Designing a nanobody against a bacterial NADH-quinone reductase subunit

The target was subunit B of the Na(+)-translocating NADH-quinone reductase from Pseudoalteromonadaceae, possibly just one domain of it. The binder was a 118-residue nanobody, numbered here sequentially rather than by an antibody scheme.

Target sequence: MKHRLSHLNFNDIEIPEVNIHSFEMGDYLLEVDYNDHKGYVFDDQDNIVKFRNVTQVKEALNECRVKHAYLVHQSAYDEMCGGAEGNSSELKIELNFKH

Starting nanobody: QVQLVQSGGGLVQAGGSLRLSCAASVRMSYILAIGWYRQAPGKQRELVADIVLPGSIDYADSGKGRFTISRDNAKNTVYLQMNRLKPEDTAVYYCHANLSSGLGNSAWGQGTQVTVSS

Here is the predicted structure of the unmutated complex.
């Protein structure tokens, strides 16, 4: 089941884990672990939601509570090789989502 | 403009198998998410399976355990292997890609009919 951004940003929702995936091309994708399902966030037209930076993600989730948030960055090597099955280097840094 | 060219599909008896292909006009590294949707007459379009870069895969419950999505980055192609097909799998299947910023928002394939006879 896909997560929908329109269903997440409410003050009675707590999201246990948010992962913000940063790509070398400048796109940031939002992955959430919510309702026992870890998945990427889409809009209501089945397009993956793209953000320009972490701040924009924080603004999109400004009404709900996020328990843990991480910035995940894939190395340029993985992107150049295009290998989902290859070895990957990633950096995962915990973020503070407090306002 | 990014084009997605689909192939495969057709008529098959229940219990049979088909493999759908979707070839992109750009490298897979420019595609943030790509997958398969289907639409039966009188129904809303629904997800079948997708891959989100770097490799997260999601399947709809209707095909879970029977359908497998995969990609071949060298050929810029995504596949949907459909096994143990049922009459309720009859639909037009569409390939859909979410593109990196700068290439537009998304692209749809032309659609391919899958018909499963009982």

The site on the target combined strand residues, including F23, D27, L29 and Y40, with loop residues such as K2, M25 and the stretch from D46 to K50. At the start, the nanobody's CDR1 lay against the target's M25, D27, L29 and K50. CDR2 covered the aromatic F23 and Y40, CDR3 hydrogen-bonded to D27, N47, I48 and K50, and the framework met K2 and D46.

Nothing was measured in a lab: every structure and every effect was computed. Each candidate made replacements in the nanobody and was compared with the best design so far.

The first candidate paired S29R in CDR1 with L99P in CDR3, and together they were predicted to strengthen the interaction. Serine had only grazed the target's E79, whereas the long, positive arginine formed a salt bridge with its E24. Proline kept the backbone hydrogen bond to the target's K50 and may have stiffened the loop. The nanobody's L32, A33 and R45 also gained contacts with the target's F23, I48 and D46, respectively. Neither replacement could be credited alone, and both were carried forward.

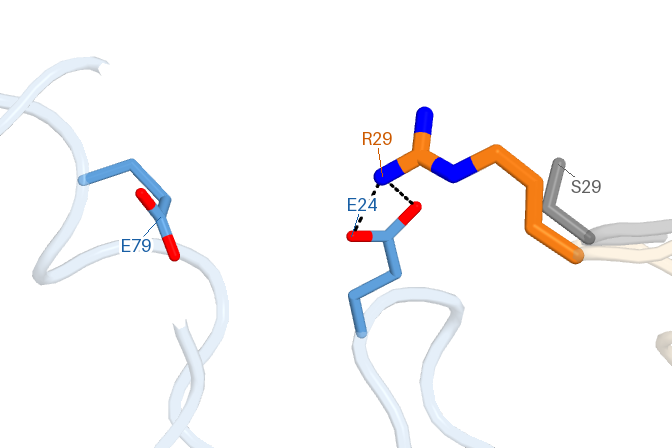
S29R near the target's E24 and E79, with the old side chain gray, the new one orange and target residues blue, as in all the close-ups. Dashes in these pictures mark polar contacts in a single prediction; only those that persist from model to model count as bonds in the text.

When it came to S56N in CDR2, predicted binding stayed about where it was. Both small polar side chains rested against the target's Y40, so asparagine offered little that was new, and the nanobody's R45 lost its salt bridge to the target's D46. Serine stayed.

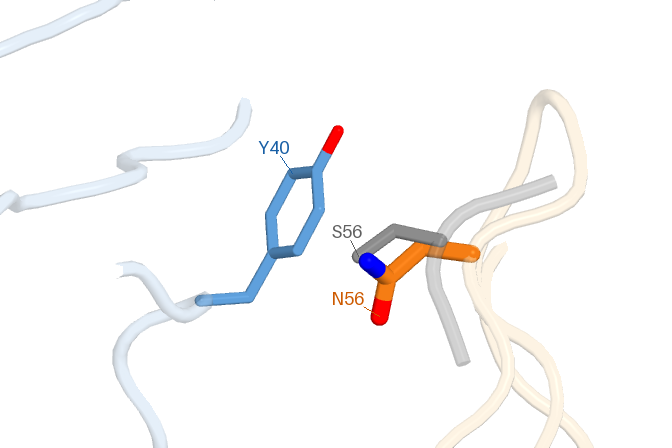
S56N beside the target's Y40.

With P99E applied in CDR3, binding was expected to be reduced. The backbone still bonded to the target's K50, and the nanobody's S100 even gained a hydrogen bond to the target's D27. But glutamate formed no salt bridge with that lysine, and giving up proline's rigid ring may have loosened the loop. Proline was kept.

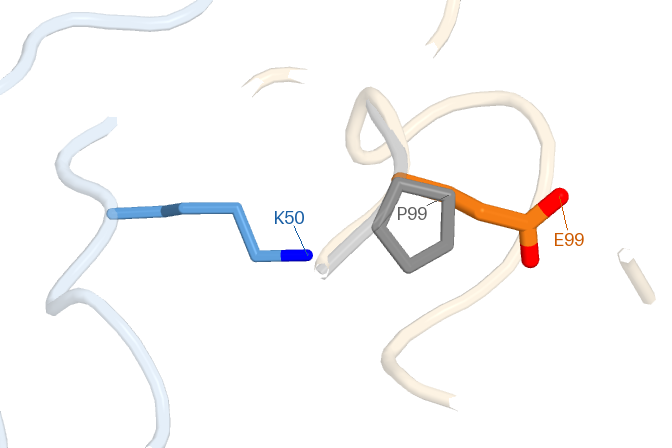
P99E beside the target's K50.

In silico, the affinity of the P54N candidate improved over the best design so far. In CDR2, proline had leaned on the target's Q74. Asparagine lay against its F23 and hydrogen-bonded to its Y40, a plausible fit for a patch offering both an aromatic face and a polar partner. The nanobody's H96 also gained a bond to the backbone of the target's D46, and its L103 reached M25. Some contacts went, including the salt bridge from the nanobody's D50 to the target's K2, but N54 was carried forward.

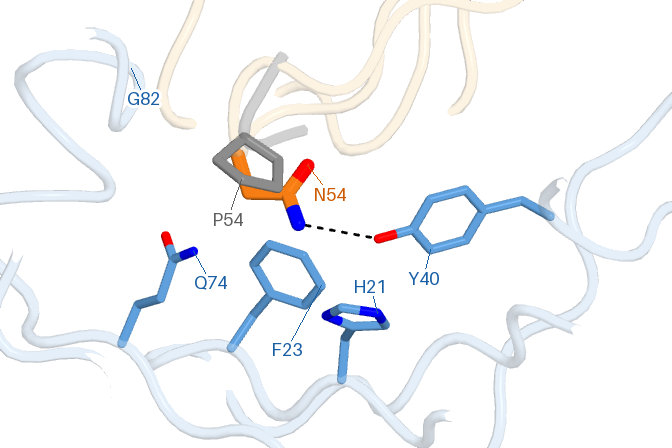
P54N among the target's H21, F23, Y40, Q74 and G82.

For predicted binding, S56N, now tried alongside N54, was inconsequential. Serine had become marginal to the target's Y40, while asparagine pressed against it and made a hydrogen bond. The nanobody's N54 also bonded to the target's H21, though L103 left the target's M25. Extra hydrogen bonds need not pay when they merely replace bonds to water, and serine again stayed.

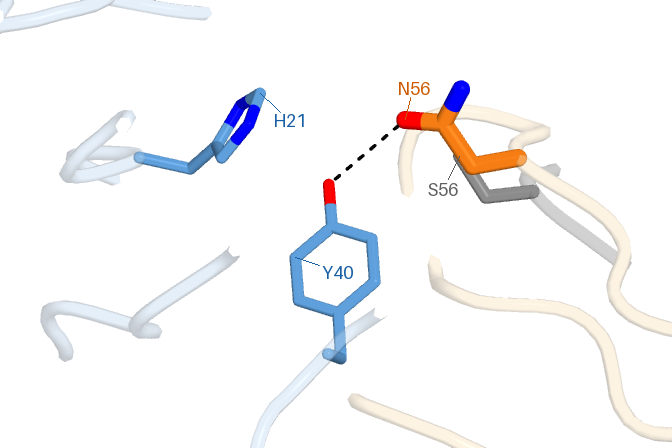
S56N with the target's H21 and Y40.

The thing to know about Y30V in CDR1 combined with N54Y in CDR2 is that the pair weakened the modelled interaction. Valine still touched the target's M25, as the larger tyrosine had. The new tyrosine at 54 spread over the target's F23, Q74 and A76 but lacked the hydrogen bond to Y40. That loss may have mattered, although the smaller side chain at 30 could also have been responsible. Both were dropped.

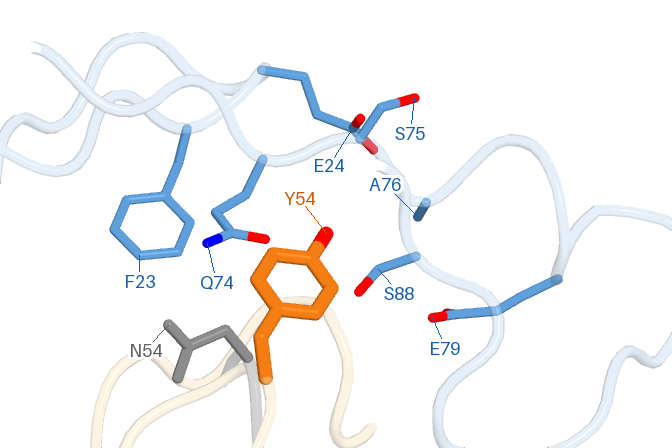
N54Y with nearby target residues, including F23, Q74 and A76.

As for N98Q in CDR3, predicted binding got far worse. Glutamine, just one methylene longer, kept asparagine's contacts with the target's N47 and I48, including the hydrogen bond to the I48 backbone. However, the nanobody's H96 lost its bond to the target's D46 backbone, and its L32 came off F23. The extra length probably disturbed a close fit around this target loop, and asparagine was retained.

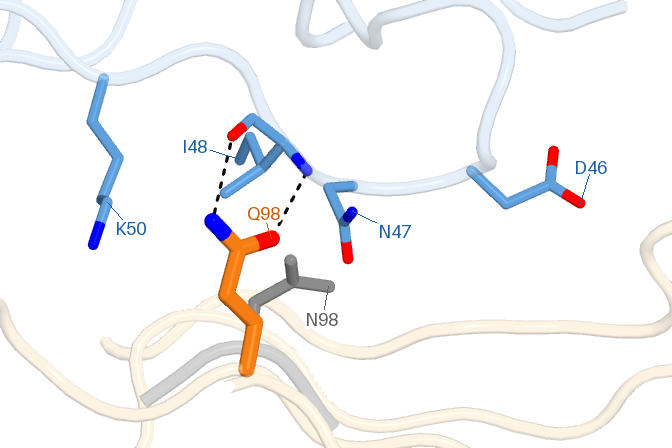
N98Q against the target's D46, N47, I48 and K50.

With S100F applied in CDR3, binding was presumably maintained. Serine had touched the target's M25, and the phenylalanine ring extended that contact to F23 and D27. Covering more surface brought no clear benefit, perhaps because a greasy ring suited the aspartate less than it suited the other two. The replacement was not adopted.

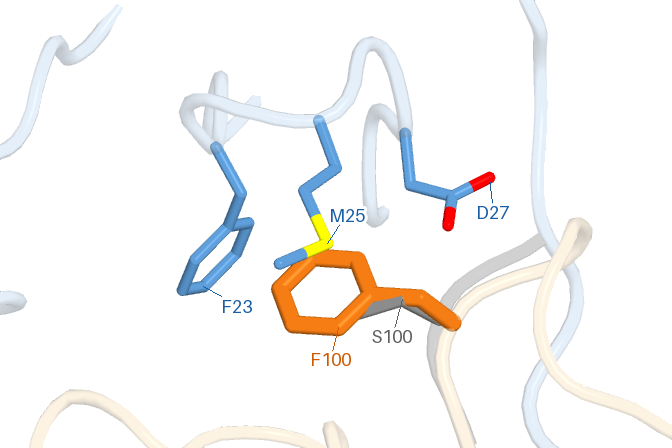
S100F over the target's F23, M25 and D27.

The computed affinity of the L53I candidate was on par with the best design so far. Either hydrophobic isomer in CDR2 sat on the target's F23. Nearby, the nanobody's V52 gained the target's I48, while its L32 and L103 lost F23 and M25. The position seemed tolerant of this change in branching, and leucine stayed.

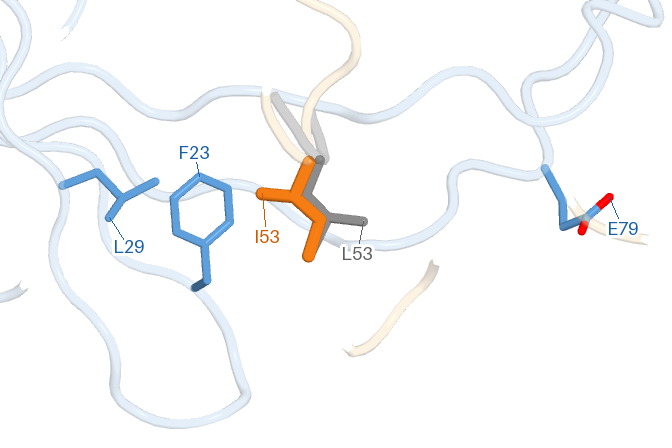
L53I near the target's F23, L29 and E79.

For predicted binding, V52W together with D58Y, both in CDR2, was very harmful. Valine had rested on the target's Y40, and aspartate had hydrogen-bonded to its H37. With both aromatics in place, the nanobody could not be positioned reliably, so there were no new contacts to interpret. Crowding by tryptophan or loss of the aspartate's bond were possible causes. Neither replacement was kept.

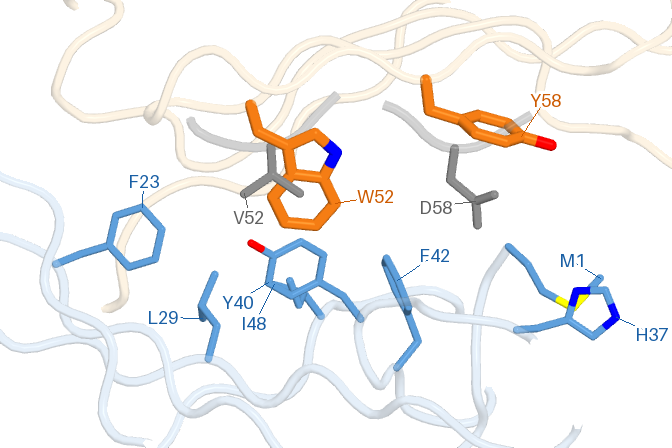
V52W and D58Y with nearby target residues, including H37, Y40 and I48.

S101E in CDR3 left the predicted interaction essentially alone. Serine had bonded to the target's D27 through both backbone and side chain. Glutamate kept the backbone bond and traded the other for a salt bridge with the target's K50. The nanobody's S100 picked up a bond to D27, while its L32 and L103 lost their contacts with the target's F23 and M25. The exchange looked roughly even, and serine remained.

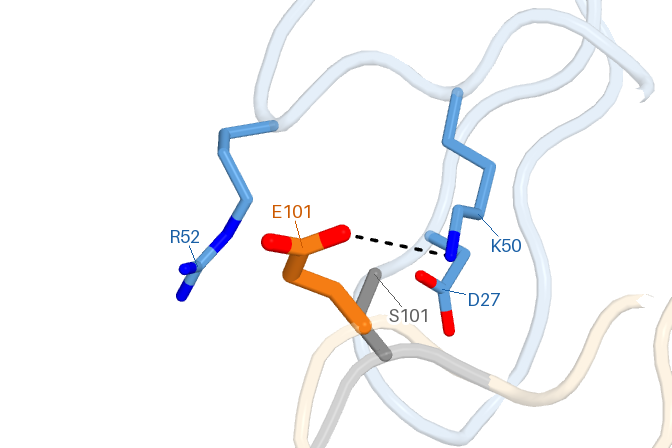
S101E near the target's D27, K50 and R52.

When it came to V52I with N54P in CDR2, modelled binding got worse. Isoleucine extended valine's contact with the target's Y40 to F42 and I48, and the nanobody's D50 regained its salt bridge to the target's K2. Proline, though, returned to the target's Q74 and gave up asparagine's hold on F23 and Y40. Since that reversed an earlier gain, proline was the likelier cause. The pair was set aside.

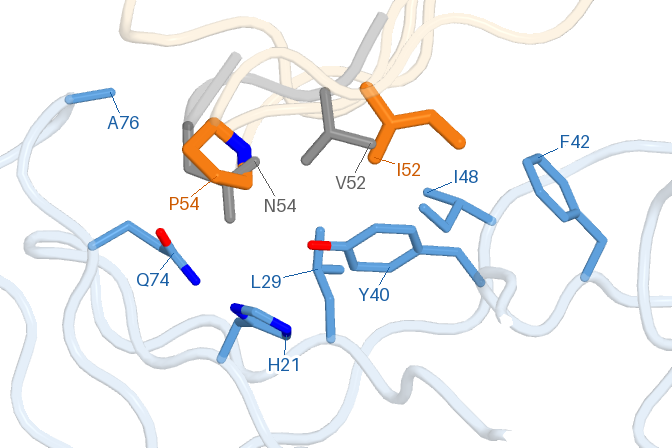
V52I and N54P with nearby target residues, including Y40, F42, I48 and Q74.

With G55A applied in CDR2, binding was predicted to be reduced. Glycine had only brushed the target's G82, and alanine made no lasting contact. The nanobody's V52 and L53 gained packing, but N54 lost its hydrogen bond to the target's Y40 and H96 its bond to the D46 backbone. Glycine can adopt backbone angles that alanine resists, so the methyl group may have reshaped the turn. Glycine stayed.

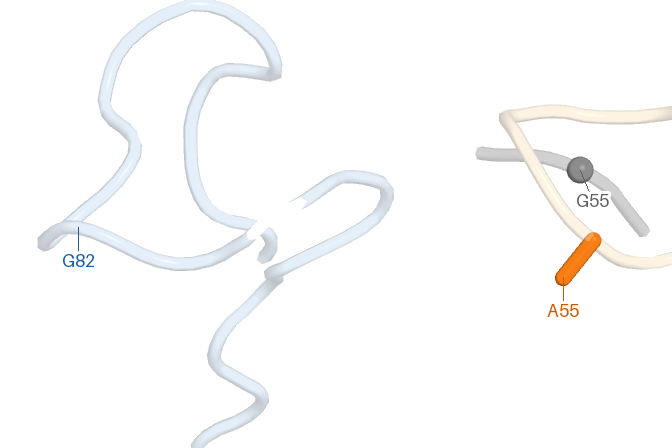
G55A near the target's G82.

In silico, the affinity of the V52M candidate roughly matched the best design so far. The longer, flexible methionine in CDR2 kept valine's contact with the target's Y40 and reached I48, but the nanobody's A33 lost its own contact with I48. One residue seemed simply to take over from another, and methionine was not adopted.

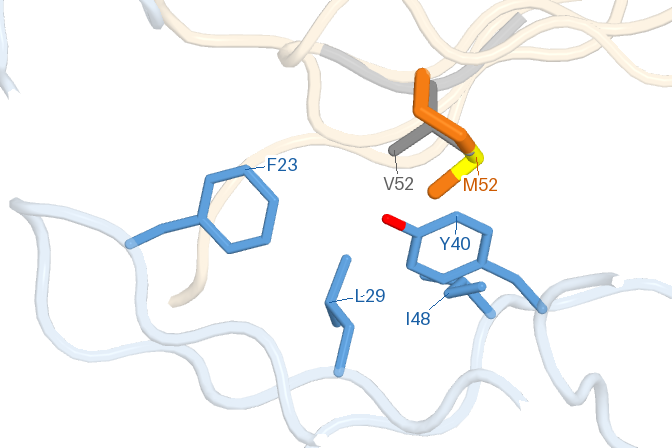
V52M among the target's F23, L29, Y40 and I48.

For predicted binding, V52I on its own was beneficial. Isoleucine sat on the target's Y40 just as valine had, and the nanobody's L103 left the target's M25, so the contacts did not explain the gain. A slightly larger side chain with valine's branching may have fitted more snugly. The result also pointed to N54P as the liability in the earlier pairing. I52 was carried forward.

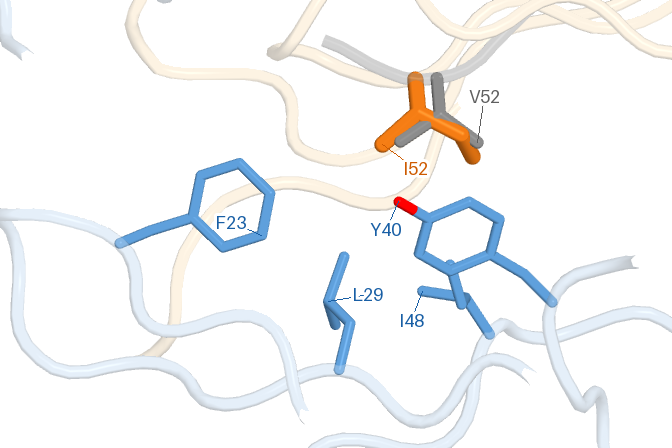
V52I among the target's F23, L29, Y40 and I48.

The thing to know about N98H in CDR3 is that it greatly weakened the predicted interaction. Histidine still lay against the target's N47 and I48 but lost the hydrogen bond to the I48 backbone. The nanobody's H96 also lost its bonds to the target's N47 and D46 backbone. Like glutamine, the ring was apparently too bulky to preserve the surrounding network, and asparagine stayed.

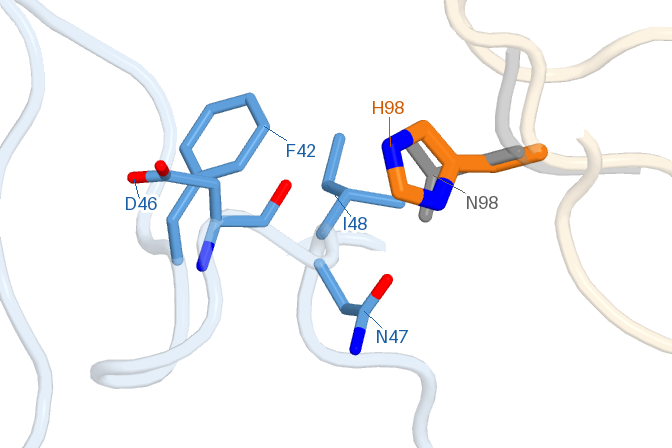
N98H against the target's F42, D46, N47 and I48.

The best design overall carried S29R, V52I, P54N and L99P. It was predicted to bind far better than the starting nanobody, with a confidently modelled interface, although the salt bridge from its R29 to the target's E24 was no longer among the main contacts.

Final nanobody: QVQLVQSGGGLVQAGGSLRLSCAASVRMRYILAIGWYRQAPGKQRELVADIILNGSIDYADSGKGRFTISRDNAKNTVYLQMNRLKPEDTAVYYCHANPSSGLGNSAWGQGTQVTVSS

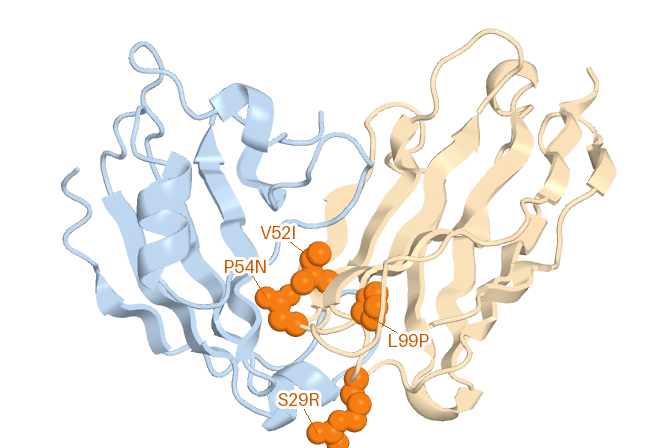
The final complex, with the target pale blue, the nanobody pale orange and side chains that differ from the start as orange spheres.

Against this target, the predictions favored a precise polar fit along the loop from D46 to K50. That meant asparagine at nanobody position 98, bonded to the target's I48 backbone, with H96 bonded beside it and proline at 99. On the target's aromatic F23 and Y40, they favored isoleucine at nanobody position 52, leucine or isoleucine at 53, a hydrogen-bonding asparagine at 54 and glycine at 55. The nanobody's Y30 and L32 supplied further packing, and its Y37 and R45 met the target's K2 and D46, though none of these was tested alone.

Nanobody positions 56, 100 and 101 tolerated the replacements tried but gained nothing clear from them. The predictions argued most strongly against larger side chains at 98 and the pair of aromatics at 52 and 58, and also against glutamate at 99, proline at 54, alanine at 55 and Y30V with N54Y. They generally favored preserving the hydrogen bonds around the target's Y40 and D46 to I48 over simply touching more of its surface.